# Tuning a minibinder against a polymer-forming cytoskeletal protein

The target is a polymer-forming cytoskeletal protein from Candidatus Pelagibacteraceae.

Target sequence: MVNKTKSVLVSDVKIKGNITEKESIIIDGEIEGNINAEIVETFENSFVKGNIKSKETVIGGKLKGNIDSDSVHIKKTADVDGAIKQKTLSIEEGSLLTIKTEIKK

Starting binder sequence: NPAAPGEAVVVSQVVKFDDPRELNDRIRAGRREAKELAKNGRARLRFKIELPTLIADFELEASR

Predicted starting complex, target first:
Amino acid sequence: MVNKTKSVLVSDVKIKGNITEKESIIIDGEIEGNINAEIVETFENSFVKGNIKSKETVIGGKLKGNIDSDSVHIKKTADVDGAIKQKTLSIEEGSLLTIKTEIKK
Amino acid sequence: NPAAPGEAVVVSQVVKFDDPRELNDRIRAGRREAKELAKNGRARLRFKIELPTLIADFELEASR
């Protein structure tokens, strides 16, 4: 299968605004605003200030804001402060969480 | 409207390309442009990136 090239924002990128991605986006930089994609993955150097809406979200960095996704996975490197709406939520040991959760249908 | 003395210059730009591997370099180029615009003050560049699957609409701000 041919690998698809994903949109990647590397660690020295800092933007204030909104991103809409039809497929997958990887974030290792600083974003202030809203992110809408099918799959959102953040790496350990990321800092997202705002909201993520997706089908699948994997958090590996810092998030201050809210997640609305069908599937949310929180890696051990994550530091999440906000609300998570999800169908499924998995959390790796070691993550830092100040969260409220709500199961969605 | 003309900005008052000392206010930021606002410029809008749309950049379209096909290869997402160019994304970070395009953002860096926009930031360099914002810095050039801000030589005598502050600049705010409204920057819209369009890829086949991605639309990003954001600000790049710089000052001297």
């Amino acid at each position: 299968m041919v690998n698809k090239t994903k949109s990647v924002l590397v660690s020295d990128v800092k933007i204030k605004g909104n991103i809409t991605e039809k497929e997958s986006i990887i974030i290792d930089g600083e974003i202030e605003g809203n992110i809408n994609a099918e799959i959102v993955e953040t790496f350990e150097n990321s800092f997202v200030k705002g909201n993520i809406k997706s089908k699948e979200t994997v958090i590996g960095g810092k998030l201050k804001g809210n997640i609305d996704s069908d599937s949310v996975h929180i890696k051990k490197t994550a530091d999440v402060d906000g609300a998570i709406k999800q169908k499924t939520l998995s959390i790796e040991e070691g993550s830092l969480l100040t969260i409220k959760t709500e199961i969605k249908k | 409207n003309p900005a008052a003395p000392g206010e930021a210059v606002v410029v809008s730009q749309v950049v379209k390309f096909d290869d997402p591997r160019e994304l970070n370099d395009r953002i860096r180029a926009g930031r360099r442009e914002a810095k050039e615009l801000a030589k005598n003050g502050r600049a705010r560049l409204r920057f819209k990136i369009e890829l086949p699957t991605l639309i990003a609409d954001f600000e790049l701000e710089a000052s001297r």

All the structures and binding outcomes here are computational predictions rather than measurements.

## The helix beside target residues V8 to V13

The first design makes N24S in the binder's helix. N24 hydrogen bonds to the backbone of target V8 and V10 and rests against V10 and V13. It seems from the prediction that this variant binds less strongly than the running best, which for now is the starting sequence. No reliable bound structure emerges, but serine is probably too short to replace an amide that can both donate and accept hydrogen bonds.

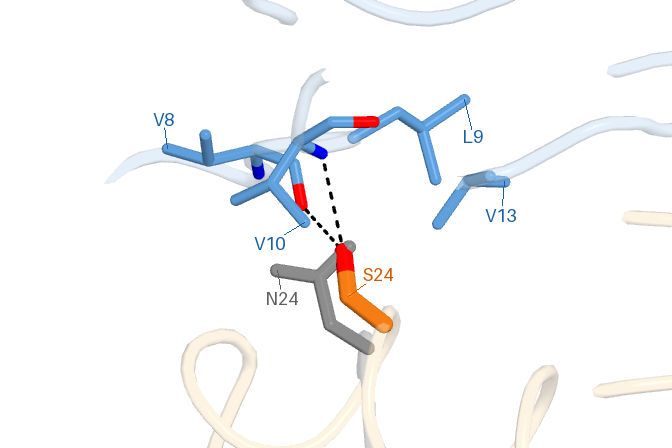
N24S beside target V8, L9, V10 and V13, with the old side chain in gray, the new one in orange and target residues in blue. Only one of the repeated predictions is pictured each time, with dashes for its possible hydrogen bonds; the text follows the consensus of the predictions, so the two can differ.

N24L swaps the same backbone-binding amide for a hydrophobic group of similar size. Predicted affinity is greatly reduced, and the binder cannot be placed with confidence. Leucine's side chain makes no hydrogen bonds, so it may cover polar backbone groups without satisfying them. That would explain why it fares worse than serine, which at least has a hydroxyl. N24 stays.

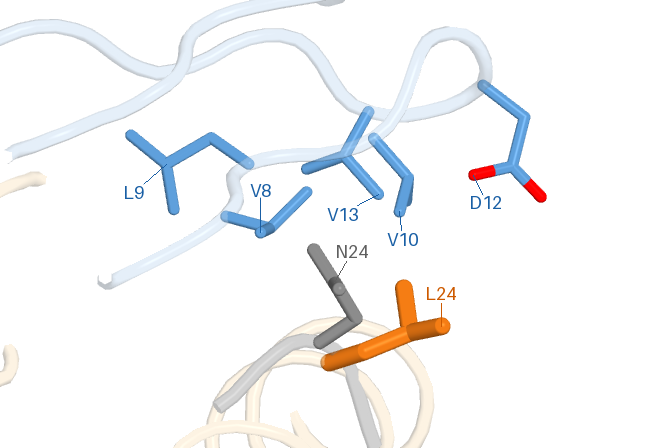
N24L with target V8, V10, D12 and V13.

One helical turn along, R28N replaces the binder arginine that forms a salt bridge with target D12. With the running best as reference, computed affinity decreases sharply. The new contacts are uncertain, but asparagine has neither the charge nor the reach of arginine, making loss of the salt bridge the likely cause. R28 is retained.

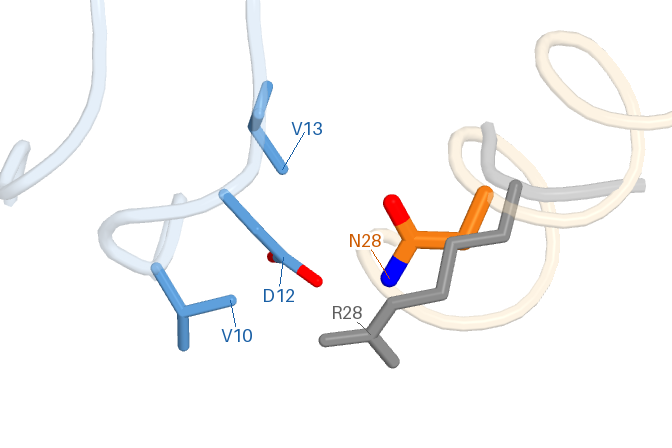
R28N near target V10, D12 and V13.

## The pairing strand and its surroundings

D57N is in the binder's third strand, where D57 pairs backbone to backbone with target N18. Introducing it is predicted to leave binding about where it was. N57 keeps the pairing, and neighboring binder A56 now packs against target I19. A main-chain contact plausibly cares little whether the side chain is an acid or an amide. With no clear gain, the mutation is not carried forward.

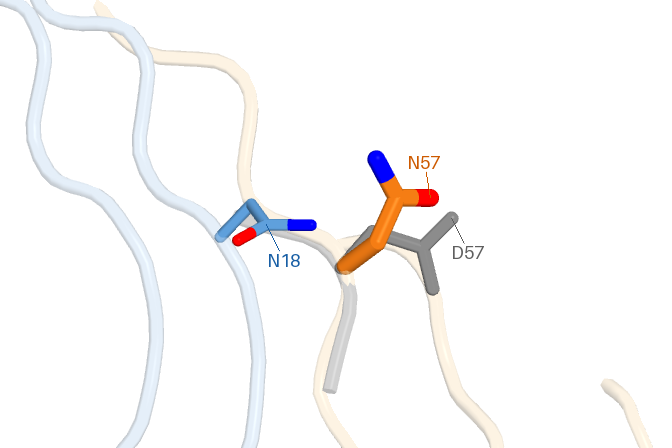
D57N across from target N18.

Next door, A56M lengthens a binder side chain that only grazes target N18 and I19. In the model, this variant appears to bind more strongly than the running best. M56 packs against target L9 and I19, while binder L54 gives up its own contact with I19. The flexible, nonpolar methionine probably fills space that alanine leaves empty between these aliphatic residues. A56M joins the running best.

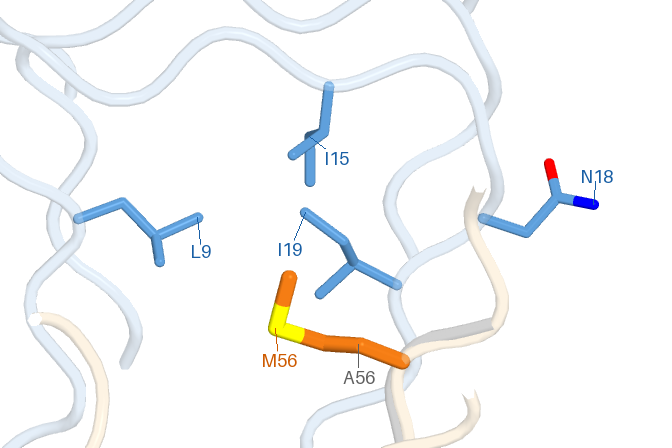
A56M among target L9, I15, N18 and I19.

The next design combines L23S, I27V and L60F. In the binder's helix, L23 contacts target L9 and I27 contacts target V13, while L60, on the third strand, lightly brushes target K14 and I15. Modelled affinity after these mutations is much reduced, with no dependable arrangement of the complex. Shrinking the helix residues could remove hydrophobic packing, and the phenylalanine could crowd its neighbors, but this design cannot separate the effects. All three are dropped.

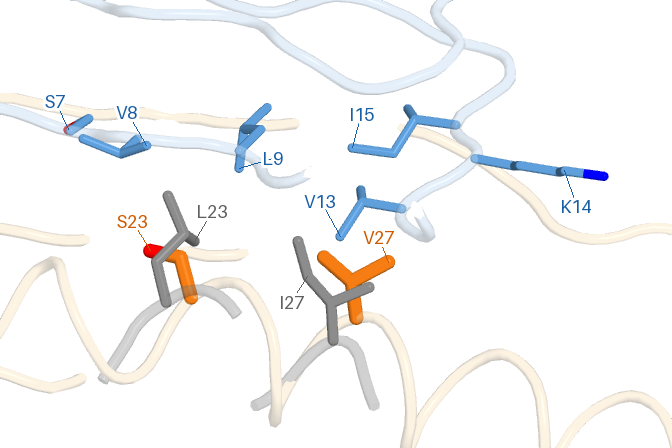
I27V and L23S, with target residues including L9, V13 and I15.

L60K changes that strand leucine alone, putting a charge where the binder has only glancing contact with target K14 and I15. Expected affinity falls far below that of the running best. The bound geometry is unresolved, and such light contact does not explain so large a loss. Lysine may be repelled by target K14, or the leucine may help hold the binder's own core together. L60 remains.

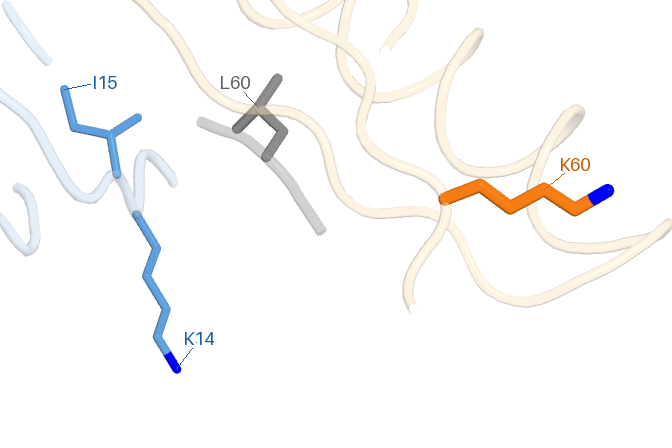
L60K laid onto the earlier design's pose, beside target K14 and I15.

M56W puts a large aromatic ring in place of the binder methionine lying against target L9 and I19. Introducing it is predicted to lower binding severely, and it yields no trustworthy complex. Taken with the alanine result, this suggests a space of limited size, which methionine can bend to fit and a rigid indole overfills. The running best keeps M56.

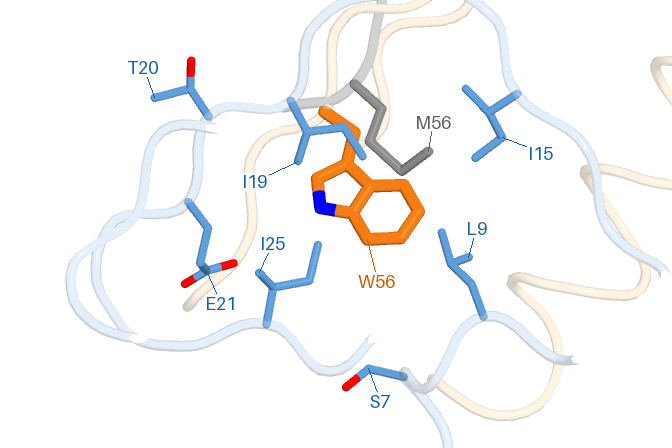
M56W with target L9, I15, I19 and nearby residues.

A8L and V14E, in the binder's first strand, come together with E33Y in its helix. None of the original residues touches the target consistently. It seems from the calculation that this variant binds more strongly than the running best. The new residues make no steady contact either, so the interface does not explain the gain. An effect on the binder's fold or overall charge is possible, though no single mutation can take the credit. All three are carried forward with A56M.

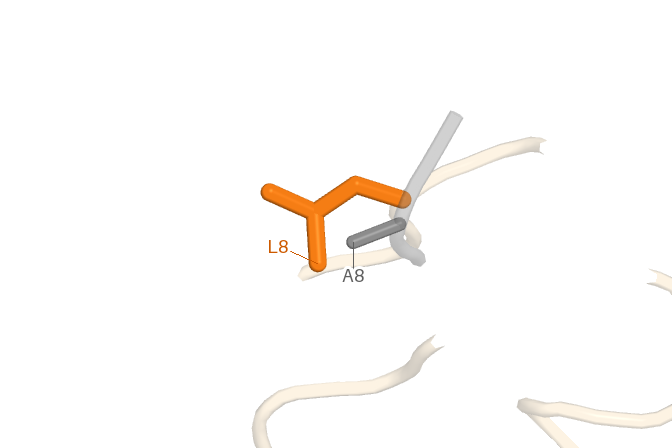
A8L, with no target residue close enough to be drawn.

Back on the binder's third strand, L60Y replaces the leucine at the fringe of target K14 and I15. Predicted affinity is greatly reduced, and the tyrosine's contacts cannot be assigned. Since a neutral aromatic fares as poorly as lysine, charge repulsion cannot be the whole story at this position. A need for leucine's size and aliphatic character would fit both results, and L60 is kept.

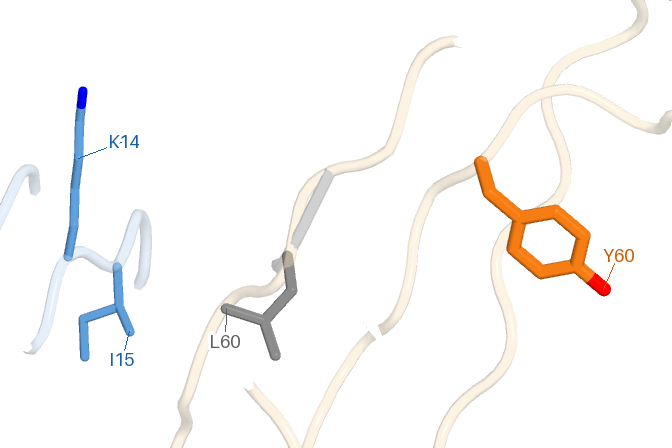
L60Y overlaid on the earlier design's pose, next to target K14 and I15.

F58S removes the binder ring that sits against target I15. Relative to the running best, computed affinity decreases. S58 only skims target I15, K16 and G17, and the packing shifts elsewhere: binder N24, I27 and L54 pick up target V13, I15 and I19 respectively, while binder M56 loses target L9. These adjustments apparently cannot make up for the broad nonpolar surface of phenylalanine, so F58 stays.

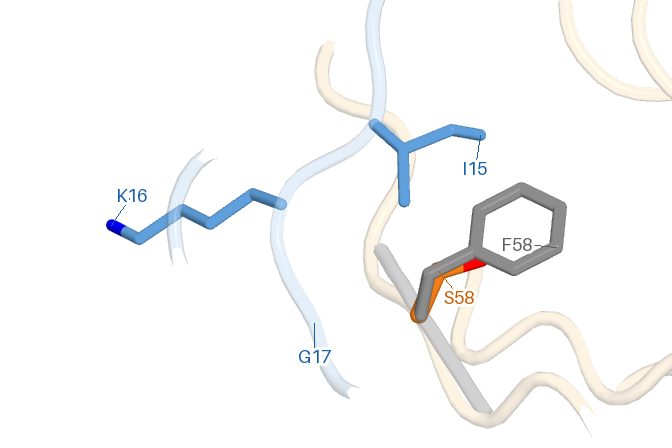
F58S opposite target I15, K16 and G17.

## The helix face, the loop and the supporting fold

I27Q places a polar amide where the binder's isoleucine leans on target V13. Introducing it is expected to lower binding substantially, and the model settles on no convincing placement. Valine's side chain offers glutamine no hydrogen-bonding partner, so the mutation probably sacrifices hydrophobic contact and adds the cost of stripping water from an amide. It is not adopted.

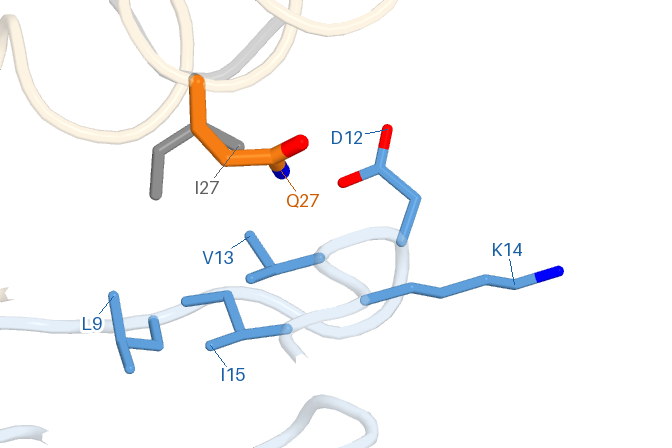
I27Q near target L9, V13 and I15.

R31K and T53R are made together. Binder R31, in the helix, hydrogen bonds to the backbone of target K14. Binder T53, in the loop before the third strand, hydrogen bonds to target E21, pairs with the backbone of K22 and touches E23. This variant appears to bind less strongly than the running best in the prediction.

Binder K31 now bonds to the backbone of target D12 instead. Binder R53 keeps the K22 pairing, lies against target K22 and E23, forms a salt bridge with E23 and reaches the backbone of target T5, but the E21 hydrogen bond is gone. The added contacts may be worth less than those lost, since exposed salt bridges often contribute little. Either mutation could be responsible, and neither is kept.

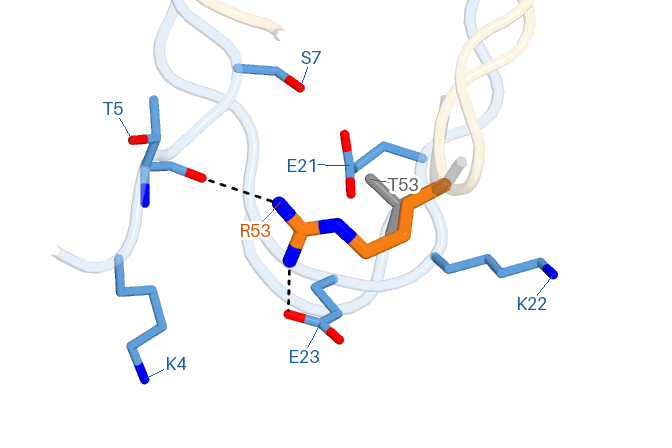
T53R with target T5, E21, K22 and E23.

R31V changes only the binder arginine that reaches the backbone of target K14. Against the running best, modelled affinity decreases steeply. There is no reliable complex to inspect, but valine's side chain cannot supply that hydrogen bond, and its beta-branched shape is a poor match for a helix. Both may contribute, and R31 is retained.

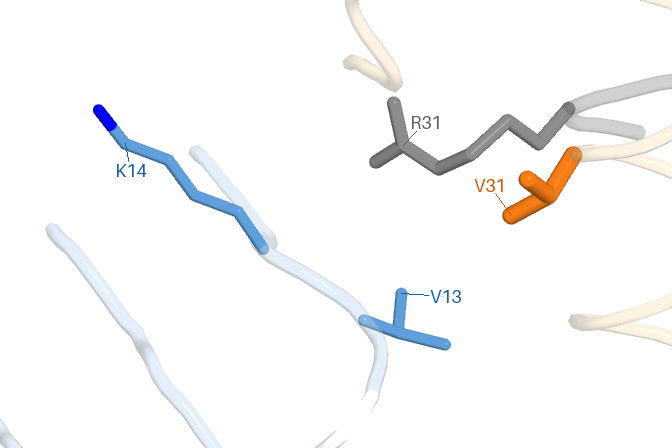
R31V beside target V13 and K14.

L54Q, I55L and F58Y all lie in the binder strand that follows the loop. L54 rests on target E21, I55 pairs through its backbone with target T20, and F58 covers target I15. Introducing the trio is predicted to lower binding greatly, leaving the new contacts uncertain. Added polarity at 54 or 58 could disturb packing, and leucine favors a strand less than isoleucine does. The mutations are not tested separately, and the whole set is discarded.

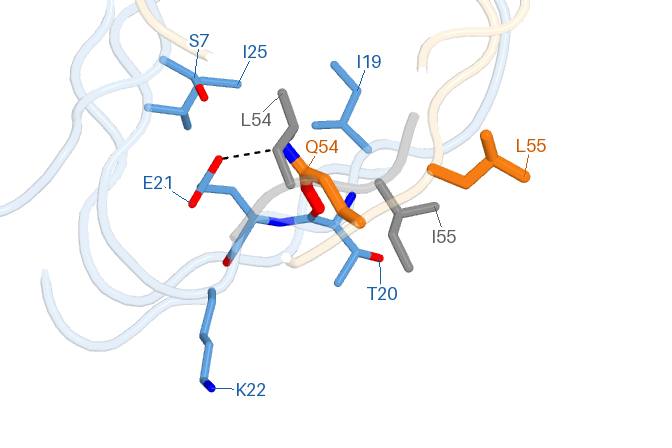
L54Q and I55L alongside target I19, T20, E21 and K22.

Another design pairs Q13E, in the binder's first strand, with A34V in its helix. Neither original residue has a lasting contact with the target. The prediction suggests that this variant binds more strongly than the running best. E13 and V34 also lack steady target contacts, so the reason is unclear. Valine might improve packing within the binder, or glutamate might shift its electrostatics, but neither effect is isolated. Both mutations enter the running best.

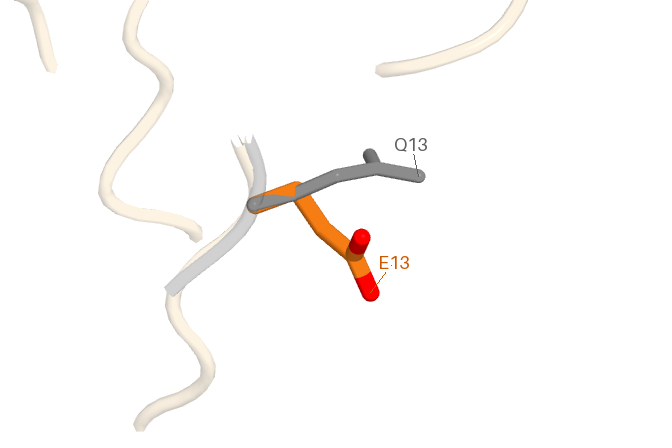
Q13E, with no target residue near enough to show.

L23A trims the binder helix leucine that meets target L9. Computed affinity afterward is much reduced, and no well-defined binding position is found. Alanine suits a helix, so lost hydrophobic packing is a likelier cause than a disrupted backbone. This fits the earlier combination containing L23S, although it does not show that serine caused that loss. L23 stays.

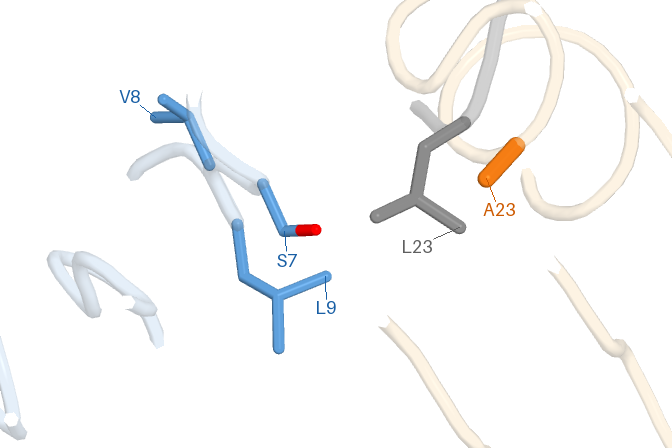
L23A placed on the earlier design's pose, by target S7, V8 and L9.

## The interface as a whole

The best design overall carries A8L, Q13E, V14E, E33Y, A34V and A56M. Its predicted binding is far better than that of the starting sequence, and its interface is modelled with confidence.

Final binder sequence: NPAAPGELVVVSEEVKFDDPRELNDRIRAGRRYVKELAKNGRARLRFKIELPTLIMDFELEASR

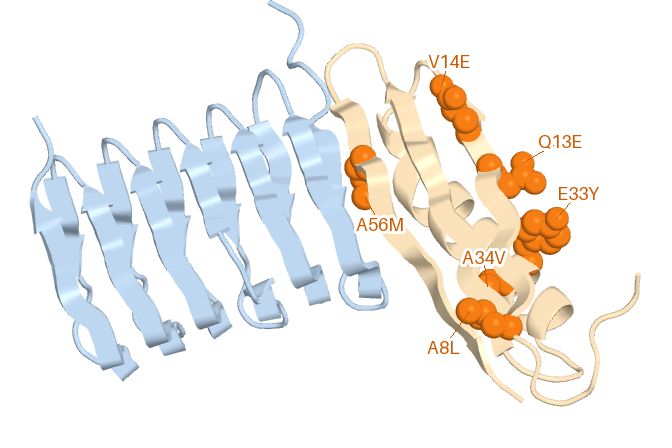
The whole final complex, with the target in pale blue, the binder in pale orange and side chains that differ from the start as orange spheres.

The predictions favor a binder that pairs a strand with the target and lays a helix alongside it. Binder T53, I55, D57 and E59 make backbone hydrogen bonds with target K22, T20, N18 and K16 respectively, and position 57 accepts either aspartate or asparagine. The target's aliphatic patch calls for nonpolar partners: binder L23 against L9, I27 against V13, F58 against I15, and a flexible M56 against L9 and I19. Leucine is also preferred at binder position 60, despite its light contact.

Around that patch, the predictions favor polar side chains with suitable reach: the binder's N24 amide for the backbone of target V8 and V10, R28 for the charge of target D12, and R31 for the backbone of target K14. They argue against shortening these residues, making the hydrophobic contacts small or polar, or putting tryptophan at 56 or lysine or tyrosine at 60. With those features preserved, positions away from the interface are worth varying, since predicted gains can arise there too.